The target is a polyketide cyclase.

Target sequence: MAKINGLAIEEKMGAIRELYHADVDWHGPHPINRLSGADRVISDFWAPLLGALPDLERRDDIFIANSFNGGDWVGATGYLTGTFETTWLGIPATGGVINIRYGEFSRIEAGKVREVYLILDLLDVMRQARCWPKGLAIGRGSADRVPGPATRDGVTLETAAPAESEQSLRLVEAMIAGLMQYDQKSLESMGMERFWHPDMMWYGPAAIGTSRRLKGFQDVHQRAFLQAFPDRVGGNHKARIGDGAYVGSCGWPSINATHRGPWLGYPATNRRITMRVMDFWRREGTLLRENWVFIDQIDLLLQMDVDVMSHLR

Starting minibinder sequence: AKQAAKIFKFGMSILNGDVDEIIKLAKDDPSFRELLRRIVERMRKSGSKDSKRFLRALERFLR

The two are predicted to dock like this:
Amino acid sequence: MAKINGLAIEEKMGAIRELYHADVDWHGPHPINRLSGADRVISDFWAPLLGALPDLERRDDIFIANSFNGGDWVGATGYLTGTFETTWLGIPATGGVINIRYGEFSRIEAGKVREVYLILDLLDVMRQARCWPKGLAIGRGSADRVPGPATRDGVTLETAAPAESEQSLRLVEAMIAGLMQYDQKSLESMGMERFWHPDMMWYGPAAIGTSRRLKGFQDVHQRAFLQAFPDRVGGNHKARIGDGAYVGSCGWPSINATHRGPWLGYPATNRRITMRVMDFWRREGTLLRENWVFIDQIDLLLQMDVDVMSHLR
Amino acid sequence: AKQAAKIFKFGMSILNGDVDEIIKLAKDDPSFRELLRRIVERMRKSGSKDSKRFLRALERFLR
């Protein structure tokens, strides 16, 4: 069936506003950060975005929903795709199609959106726009696009059996508990082989990239991460939900640590830092098979005294 | 939880201009039909010619 994608921007924004409570509490990535109220979300997020990408479409790869702490939550990831026609957030337009990777958690109350957390992979937008920050390292796993789930079943509106959702959630919680057993010396102290499929895939954000298998993940990302942040602790999640084989987790912030080692090409600062993190996992049988990871990296880099947006001004 | 998911999917279908998906979500759900009526009224008030076909398809469904 043909889509009608000829709606005027004002009509799109009007329709989007109908989805929000007037006093929605909205949290986006740096440099947007917190916006209070639907009018501010429209004026400071949607209007600039649709101005820059007038033909924007959202394509979900994962779309899950469940309750958490008495709230109704939706977790989603995929791509915002459109023609990049004008400067956005200081990032110069390309005149071509770009793909903006997102992770998003929303709480629904009385039929409208009450609370939002959004991460956009803005470093990946800079890569596509050929304005990658100087000095920022590029990991071995960088790729043009992160795939959706191998099973192609990440988007469904049908209710999963509660036992399946609970099994997935418990597996992730056990894995995270294992991560907290890190002895600050050996990766084996965390026992990760008990939780991960031997053929697992780990899909990180720009600068970090994708890794394959537990050893690949350890070599590409985890060793350097724990060298940089050996005392990291987590647990401040806004939502963590299981839905069938999928789990989503949103932390704002999720991680607290001291910056003790080099990270992304920048030296240690010995400062306390926090990370806004979202994760999505797919369970296969009794093991985790795929993981989609979102970090507000620009926010983290600012805490390390690196302003990667400064070169755009 | 799944009703919340449908609300969000409805909004994204509006963003994408996906008339078939909008109608599918609203067909048997009075709350989505009511939401759609408010959206259609807002579109009519804007007067955009570019959305005429979109608006007419939705108005036909809403009758």
């Amino acid at each position: 069936m043909a889509k009608i994608n000829g709606l005027a921007i004002e009509e799109k924004m009007g329709a989007i506003r109908e989805l929000y409570h007037a006093d929605v509490d909205w949290h986006g990535p740096h440099p947007i950060n917190r916006l209070s109220g639907a009018d501010r979300v429209i004026s400071d997020f949607w209007a600039p975005l649709l101005g820059a990408l007038p033909d924007l479409e959202r394509r979900d790869d994962i779309f899950i929903a469940n309750s958490f702490n008495g709230g109704d939550w939706v977790g989603a990831t995929g791509y915002l795709t459109g023609t990049f026609e004008t400067t956005w957030l200081g990032i110069p337009a390309t005149g071509g199609v770009i793909n903006i990777r997102y992770g998003e958690f929303s709480r629904i109350e009385a039929g409208k959106v009450r609370e939002v957390y959004l991460i956009l992979d803005l470093l990946d937008v800079m890569r596509q726009a050929r304005c990658w920050p100087k000095g920022l390292a590029i990991g071995r796993g960088s790729a043009d696009r992160v795939p959706g789930p191998a099973t192609r079943d990440g988007v469904t509106l049908e209710t999963a059996a509660p036992a399946e959702s609970e099994q997935s959630l418990r597996l992730v919680e056990a894995m995270i508990a294992g991560l907290m057993q890190y002895d600050q010396k050996s990766l084996e102290s965390m026992g990760m082989e008990r939780f991960w499929h031997p053929d697992m895939m780990w899909y990180g954000p720009a600068a970090i990239g994708t890794s394959r298998r537990l050893k690949g993940f350890q070599d590409v990302h985890q060793r350097a991460f724990l060298q940089a942040f050996p005392d990291r602790v987590g647990g401040n999640h806004k939502a963590r939900i299981g839905d069938g084989a999928y789990v989503g987790s949103c932390g704002w912030p999720s991680i607290n640590a001291t910056h003790r080692g080099p990270w992304l090409g920048y030296p240690a600062t010995n400062r306390r830092i926090t990370m806004r993190v979202m994760d999505f996992w797919r369970r296969e049988g009794t093991l985790l098979r795929e993981n989609w990871v979102f970090i507000d990296q620009i926010d983290l880099l600012l805490q390390m005294d690196v302003d990667v947006m400064s070169h755009l001004r | 939880a799944k009703q919340a998911a449908k609300i969000f999917k409805f909004g994204m279908s509006i963003l994408n201009g996906d008339v078939d998906e909008i109608i599918k979500l609203a067909k048997d759900d009075p709350s989505f039909r009511e939401l759609l009526r408010r959206i259609v009224e807002r579109m009519r008030k804007s007067g955009s010619k570019d959305s005429k076909r979109f608006l007419r398809a939705l108005e036909r469904f809403l009758r």

All structures and binding effects described here come from computation, not from measurement.

The first round, I39->T in the binder's third helix, is predicted to be beneficial. Isoleucine rests against target A15, whereas threonine has no stable partner on the target. Elsewhere, binder F8 picks up target L19 and binder L15 picks up target K12, so the smaller side chain may let the first helix settle more closely. The T39 design becomes the template, the running best on which new substitutions are made.

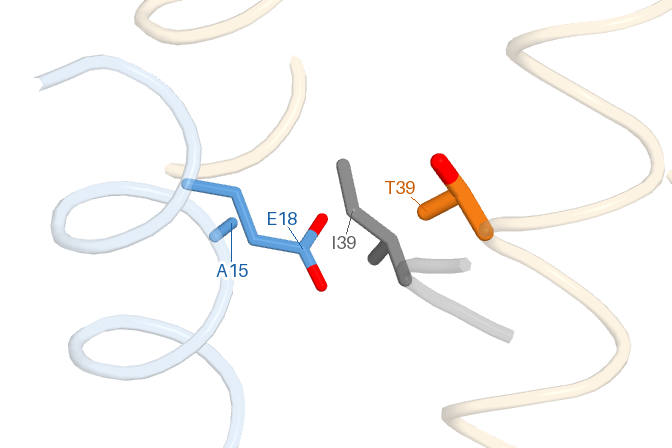
I39->T beside target A15 and E18, with the old side chain gray, the new one orange and target residues blue. Here and below, any dashes link polar atoms that lie close in one sampled model; the discussion ignores those that don't recur across predictions.

In round two, L15->F + D50->R scores above the template. On the first helix, leucine touches target K12 and W46; phenylalanine keeps both and extends to I16 and L50, plausibly filling this largely hydrophobic patch better. At loop position 50, aspartate only grazes target N5 through A8, while arginine lies against A8. Neither substitution is tested alone, so the gain belongs to the pair, and both are carried forward.

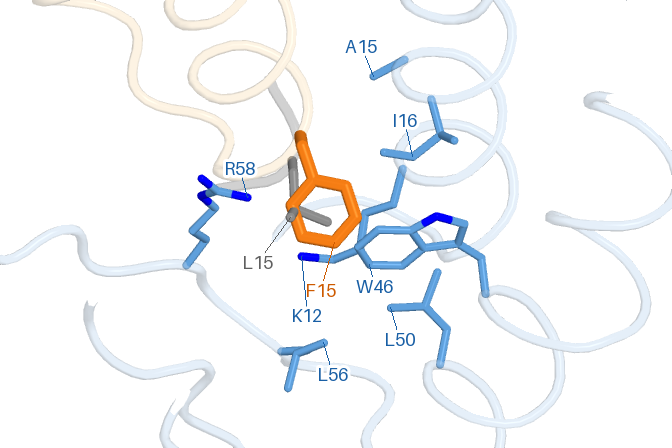
L15->F among target K12, I16, W46 and L50.

A5->G, in the first helix, is predicted to be neutral. The alanine methyl sits on target F63, and glycine leaves only glancing contact with F63, A65, V74 and L157. That methyl seems to contribute little. The template keeps A5.

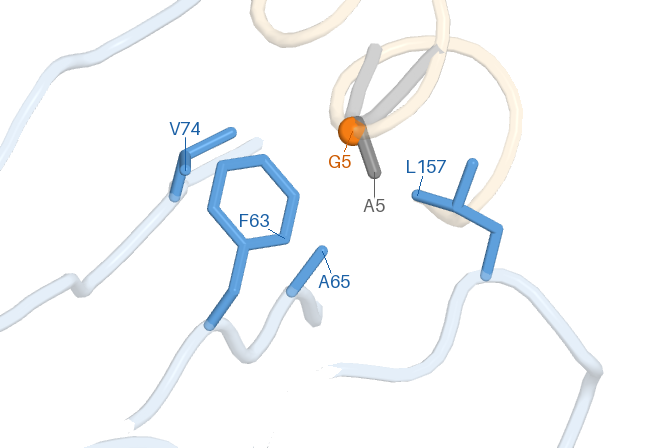
A5->G facing target F63, A65, V74 and L157.

Round four, F8->A + F15->G, is predicted to be strongly deleterious. Binder F8 spans target L19, R58, F63, V74, S106 and V113, of which alanine retains only F63. Glycine at 15 gives up target I16, W46 and L50 and merely brushes L7 and K12. Stripping so much hydrophobic surface from the first helix is the likely cause, although the cost cannot be divided between the sites. Neither substitution is kept.

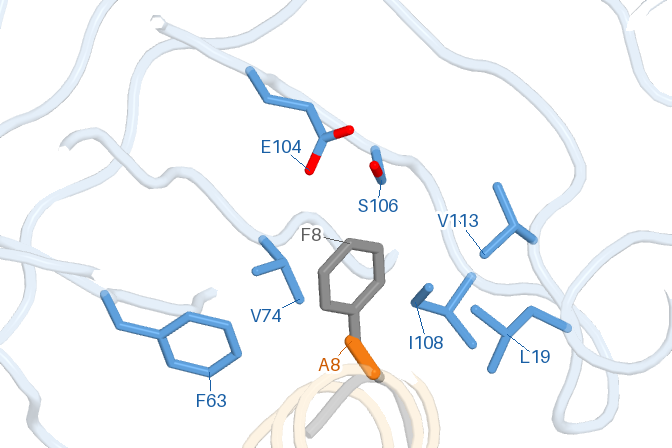
F8->A with target L19, F63, V74, S106 and V113.

A5->G + K9->M is predicted to be harmless. Glycine again loosens the contact with target F63. One helical turn along, methionine preserves the lysine's contacts with target F63 and L157 but cannot form its salt bridge to D60. This suggests that the charge at position 9 is dispensable, at least when an aliphatic chain remains. The template is unchanged.

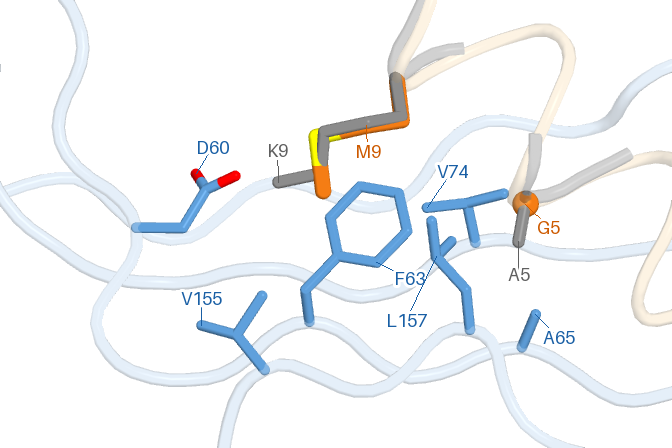
K9->M + A5->G near target D60, F63, A65 and L157.

In round six, M43->L scores level with the template. Either side chain leans from the third helix onto target E11, as one might expect of a conservative hydrophobic exchange. Binder S51 gains a backbone hydrogen bond with target G6, to no evident advantage, and M43 stays.

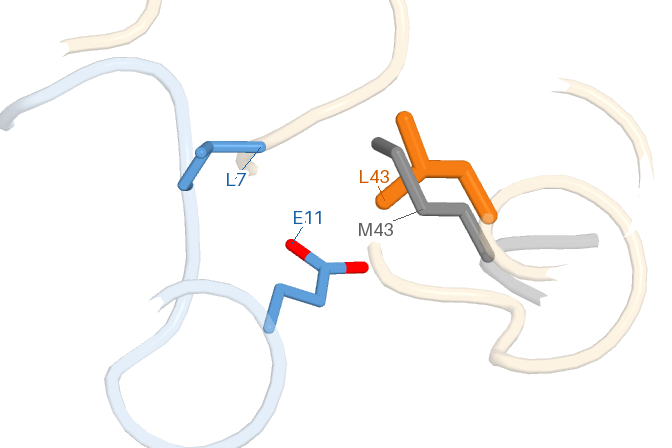
M43->L next to target L7 and E11.

The prediction for M12->F + I22->T is neutral. Methionine, on the first helix, lies along target R58, and phenylalanine adds I16, L19 and W46. Meanwhile binder F8 loses target L19, so the new ring may partly redistribute packing instead of adding to it. Position 22, in the second helix, makes no lasting target contact in either form. The pair is not adopted.

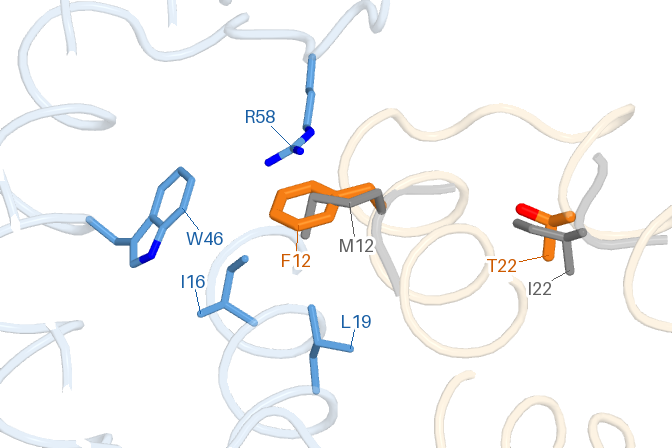
M12->F + I22->T, shown with target I16, L19, W46 and R58.

Round eight, N16->A + S51->W, scores far below the template. N16, at the end of the first helix, contacts target E57 and R58 and hydrogen bonds to the R58 backbone; alanine loses all of this. In the loop, serine 51 touches target E11, while tryptophan reaches both L7 and E11, and binder M43 loses its own contact with E11. The missing hydrogen bond, crowding by the indole, or both could be responsible. The template retains N16 and S51.

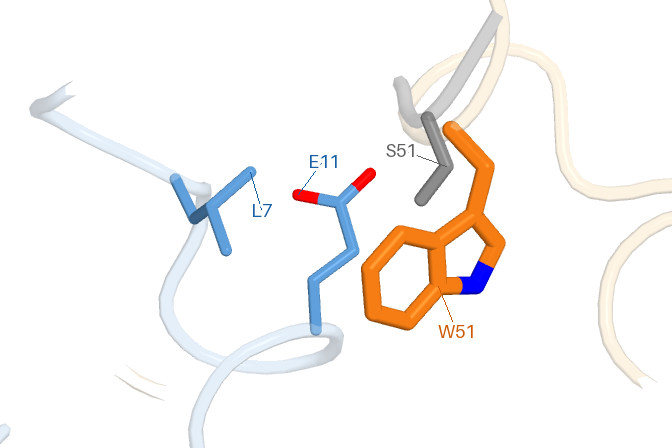
S51->W by target L7 and E11, with the old binder superimposed on the new pose.

E21->M, in the second helix, is predicted to be harmless. Glutamate and methionine alike only skim target L157, so trading charge for hydrophobicity here probably has little to act on. E21 remains.

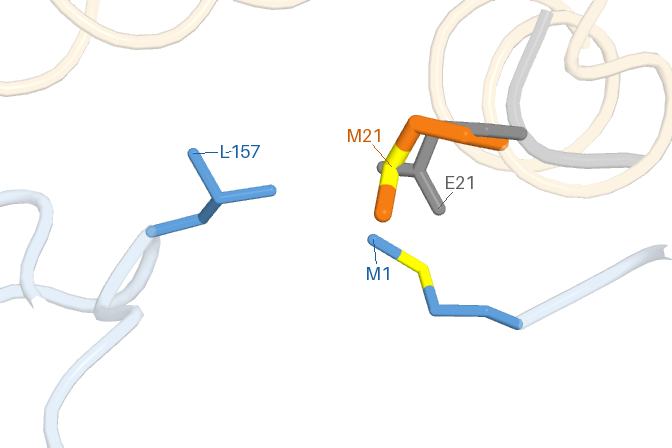
E21->M with target M1 and L157.

In round ten, A1->T + K49->N scores about the same as the template. The N-terminal alanine touches target N66, whereas threonine turns to D72, hydrogen bonding through both backbone and side chain. Such bonds at a chain end may do little more than replace bonds to water. Loop residue 49 has no persistent target contact before or after. Neither substitution is taken up.

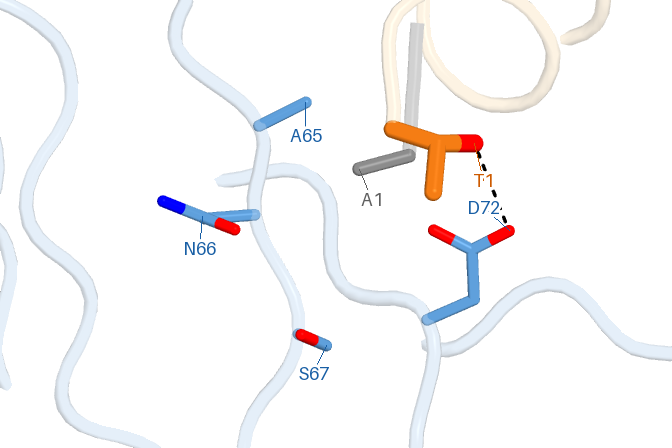
A1->T near target A65, N66, S67 and D72.

F15->Y + S51->Y is predicted to be very harmful. Tyrosine 15 keeps target K12, I16 and L50 and gains a hydrogen bond to the L56 backbone, but loses W46; accommodating a hydroxyl may shift the ring within its hydrophobic site. Tyrosine 51 adds target L7 to the serine's E11 contact, as tryptophan does. Both designs with an aromatic residue at 51 fare badly, which casts suspicion on bulk there, but each carries a second substitution that could explain the loss. The template stands.

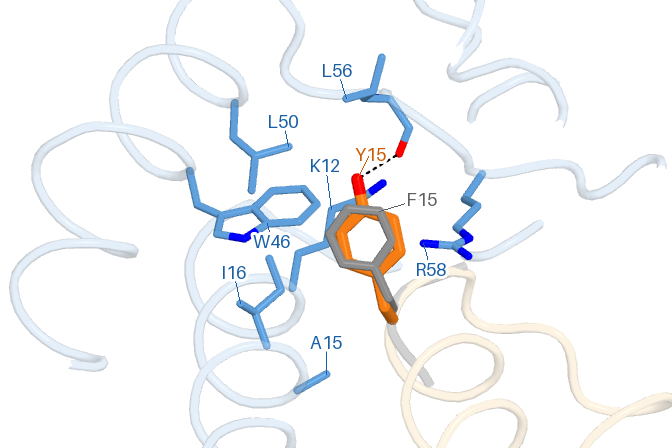
F15->Y among target K12, I16, W46, L50 and L56.

Round twelve, A5->V, scores far below the template. Valine keeps the alanine's contact with target F63 and adds A65. Nearby, binder K9 loses target L157, while binder K2 gains hydrogen bonds to target T156. The contacts alone do not explain so large a drop. Since glycine is tolerated, a reasonable inference is that the helix lies too close to the target's strands here for a branched side chain. Alanine is retained.

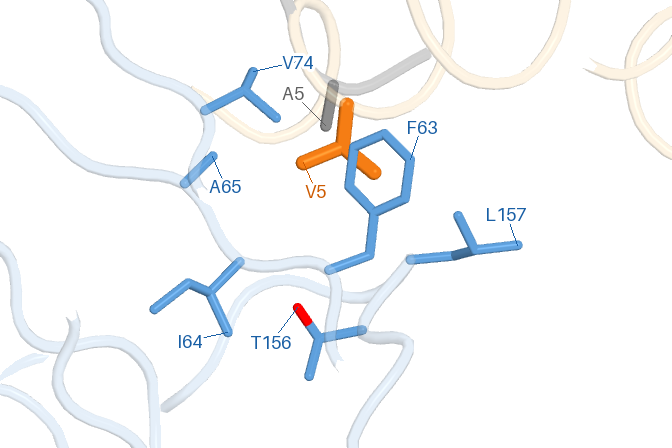
A5->V facing target F63, A65, T156 and L157.

F8->L + S46->I is predicted to be helpful. Leucine holds on to target L19, F63 and V74 while releasing R58, S106 and V113, so this site appears to accept a substantial hydrophobic side chain without needing a ring. On the third helix, isoleucine exchanges the serine's hydrogen bond to target E11 for packing against E10 and E11, presumably along their methylene groups. Binder I7 also gains target I108, and binder F15 gains target L56. Either substitution could drive the improvement, and both enter the template.

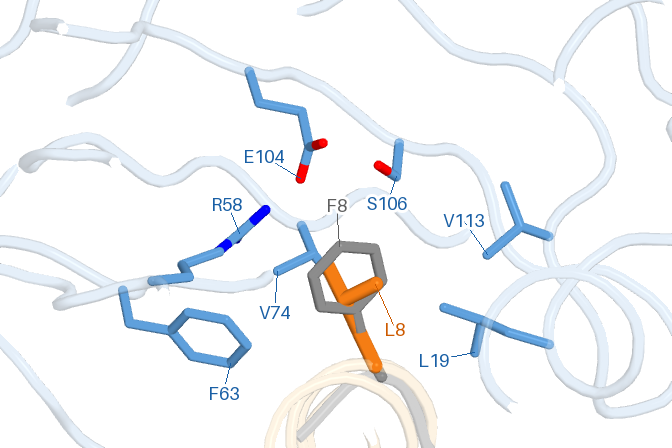
F8->L with target L19, R58, F63, V74, S106 and V113.

In round fourteen, R53->P is predicted to be neutral. Neither residue engages the target steadily. Proline often disrupts helices, but this position is at the start of the fourth helix, where it is probably easier to accommodate. R53 is kept.

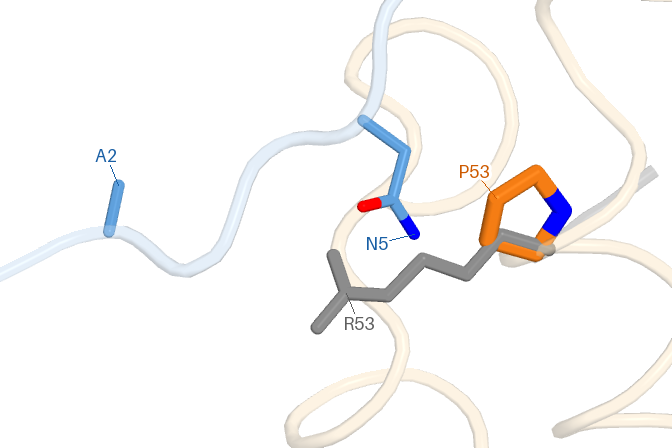
R53->P, shown with target A2 and N5.

A5->G, now on the template containing L8 and I46, is predicted to be harmless. The methyl's contact with target F63 fades as before, while binder K6 gains target L157 and binder M43 gains target L7. Removing bulk here again seems to cost little, and the template keeps alanine.

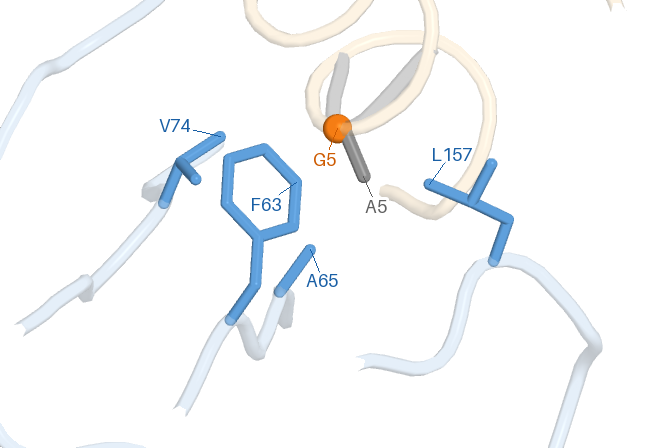
A5->G beside target F63, A65, V74 and L157.

The best design overall is that of round thirteen, carrying F8->L + L15->F + I39->T + S46->I + D50->R. It scores far above the starting binder, and its interface is predicted with confidence.

Final sequence: AKQAAKILKFGMSIFNGDVDEIIKLAKDDPSFRELLRRTVERMRKIGSKRSKRFLRALERFLR

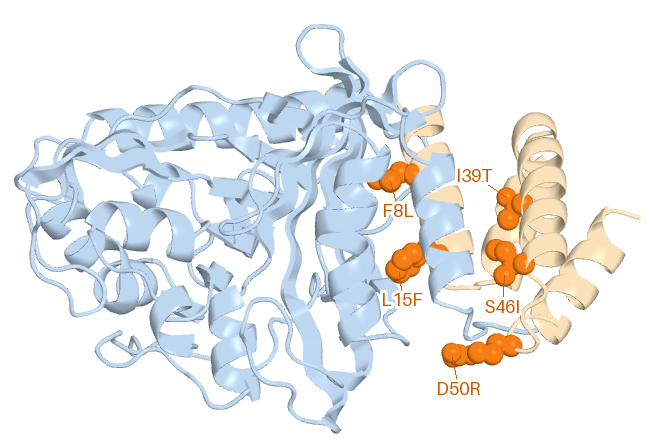
The whole final complex, with the target pale blue, the binder pale orange and side chains that differ from the start as orange spheres.

Against this target, the predictions favor a first helix with substantial hydrophobic side chains at binder positions 8 and 15: leucine against target L19, F63 and V74, and phenylalanine against target K12, I16, W46, L50 and L56. They favor alanine or glycine at position 5, facing target F63. Every template also keeps binder N16, which hydrogen bonds to the target R58 backbone, and a small serine at 51 beside target E11. On the third helix, threonine is preferred to isoleucine at 39, and the best design sets I46 against target E10 and E11. Binder R38 and R42 form salt bridges with target E18, though no round tests them.

The predictions argue most directly against valine at binder position 5. On the evidence of paired substitutions, they also disfavor truncating 8 and 15 together, and placing a large aromatic residue at 51 alongside either alanine at 16 or tyrosine at 15. The substitutions tried at binder positions 1, 9, 12, 21, 22, 43, 49 and 53 make little predicted difference, even where they add contacts.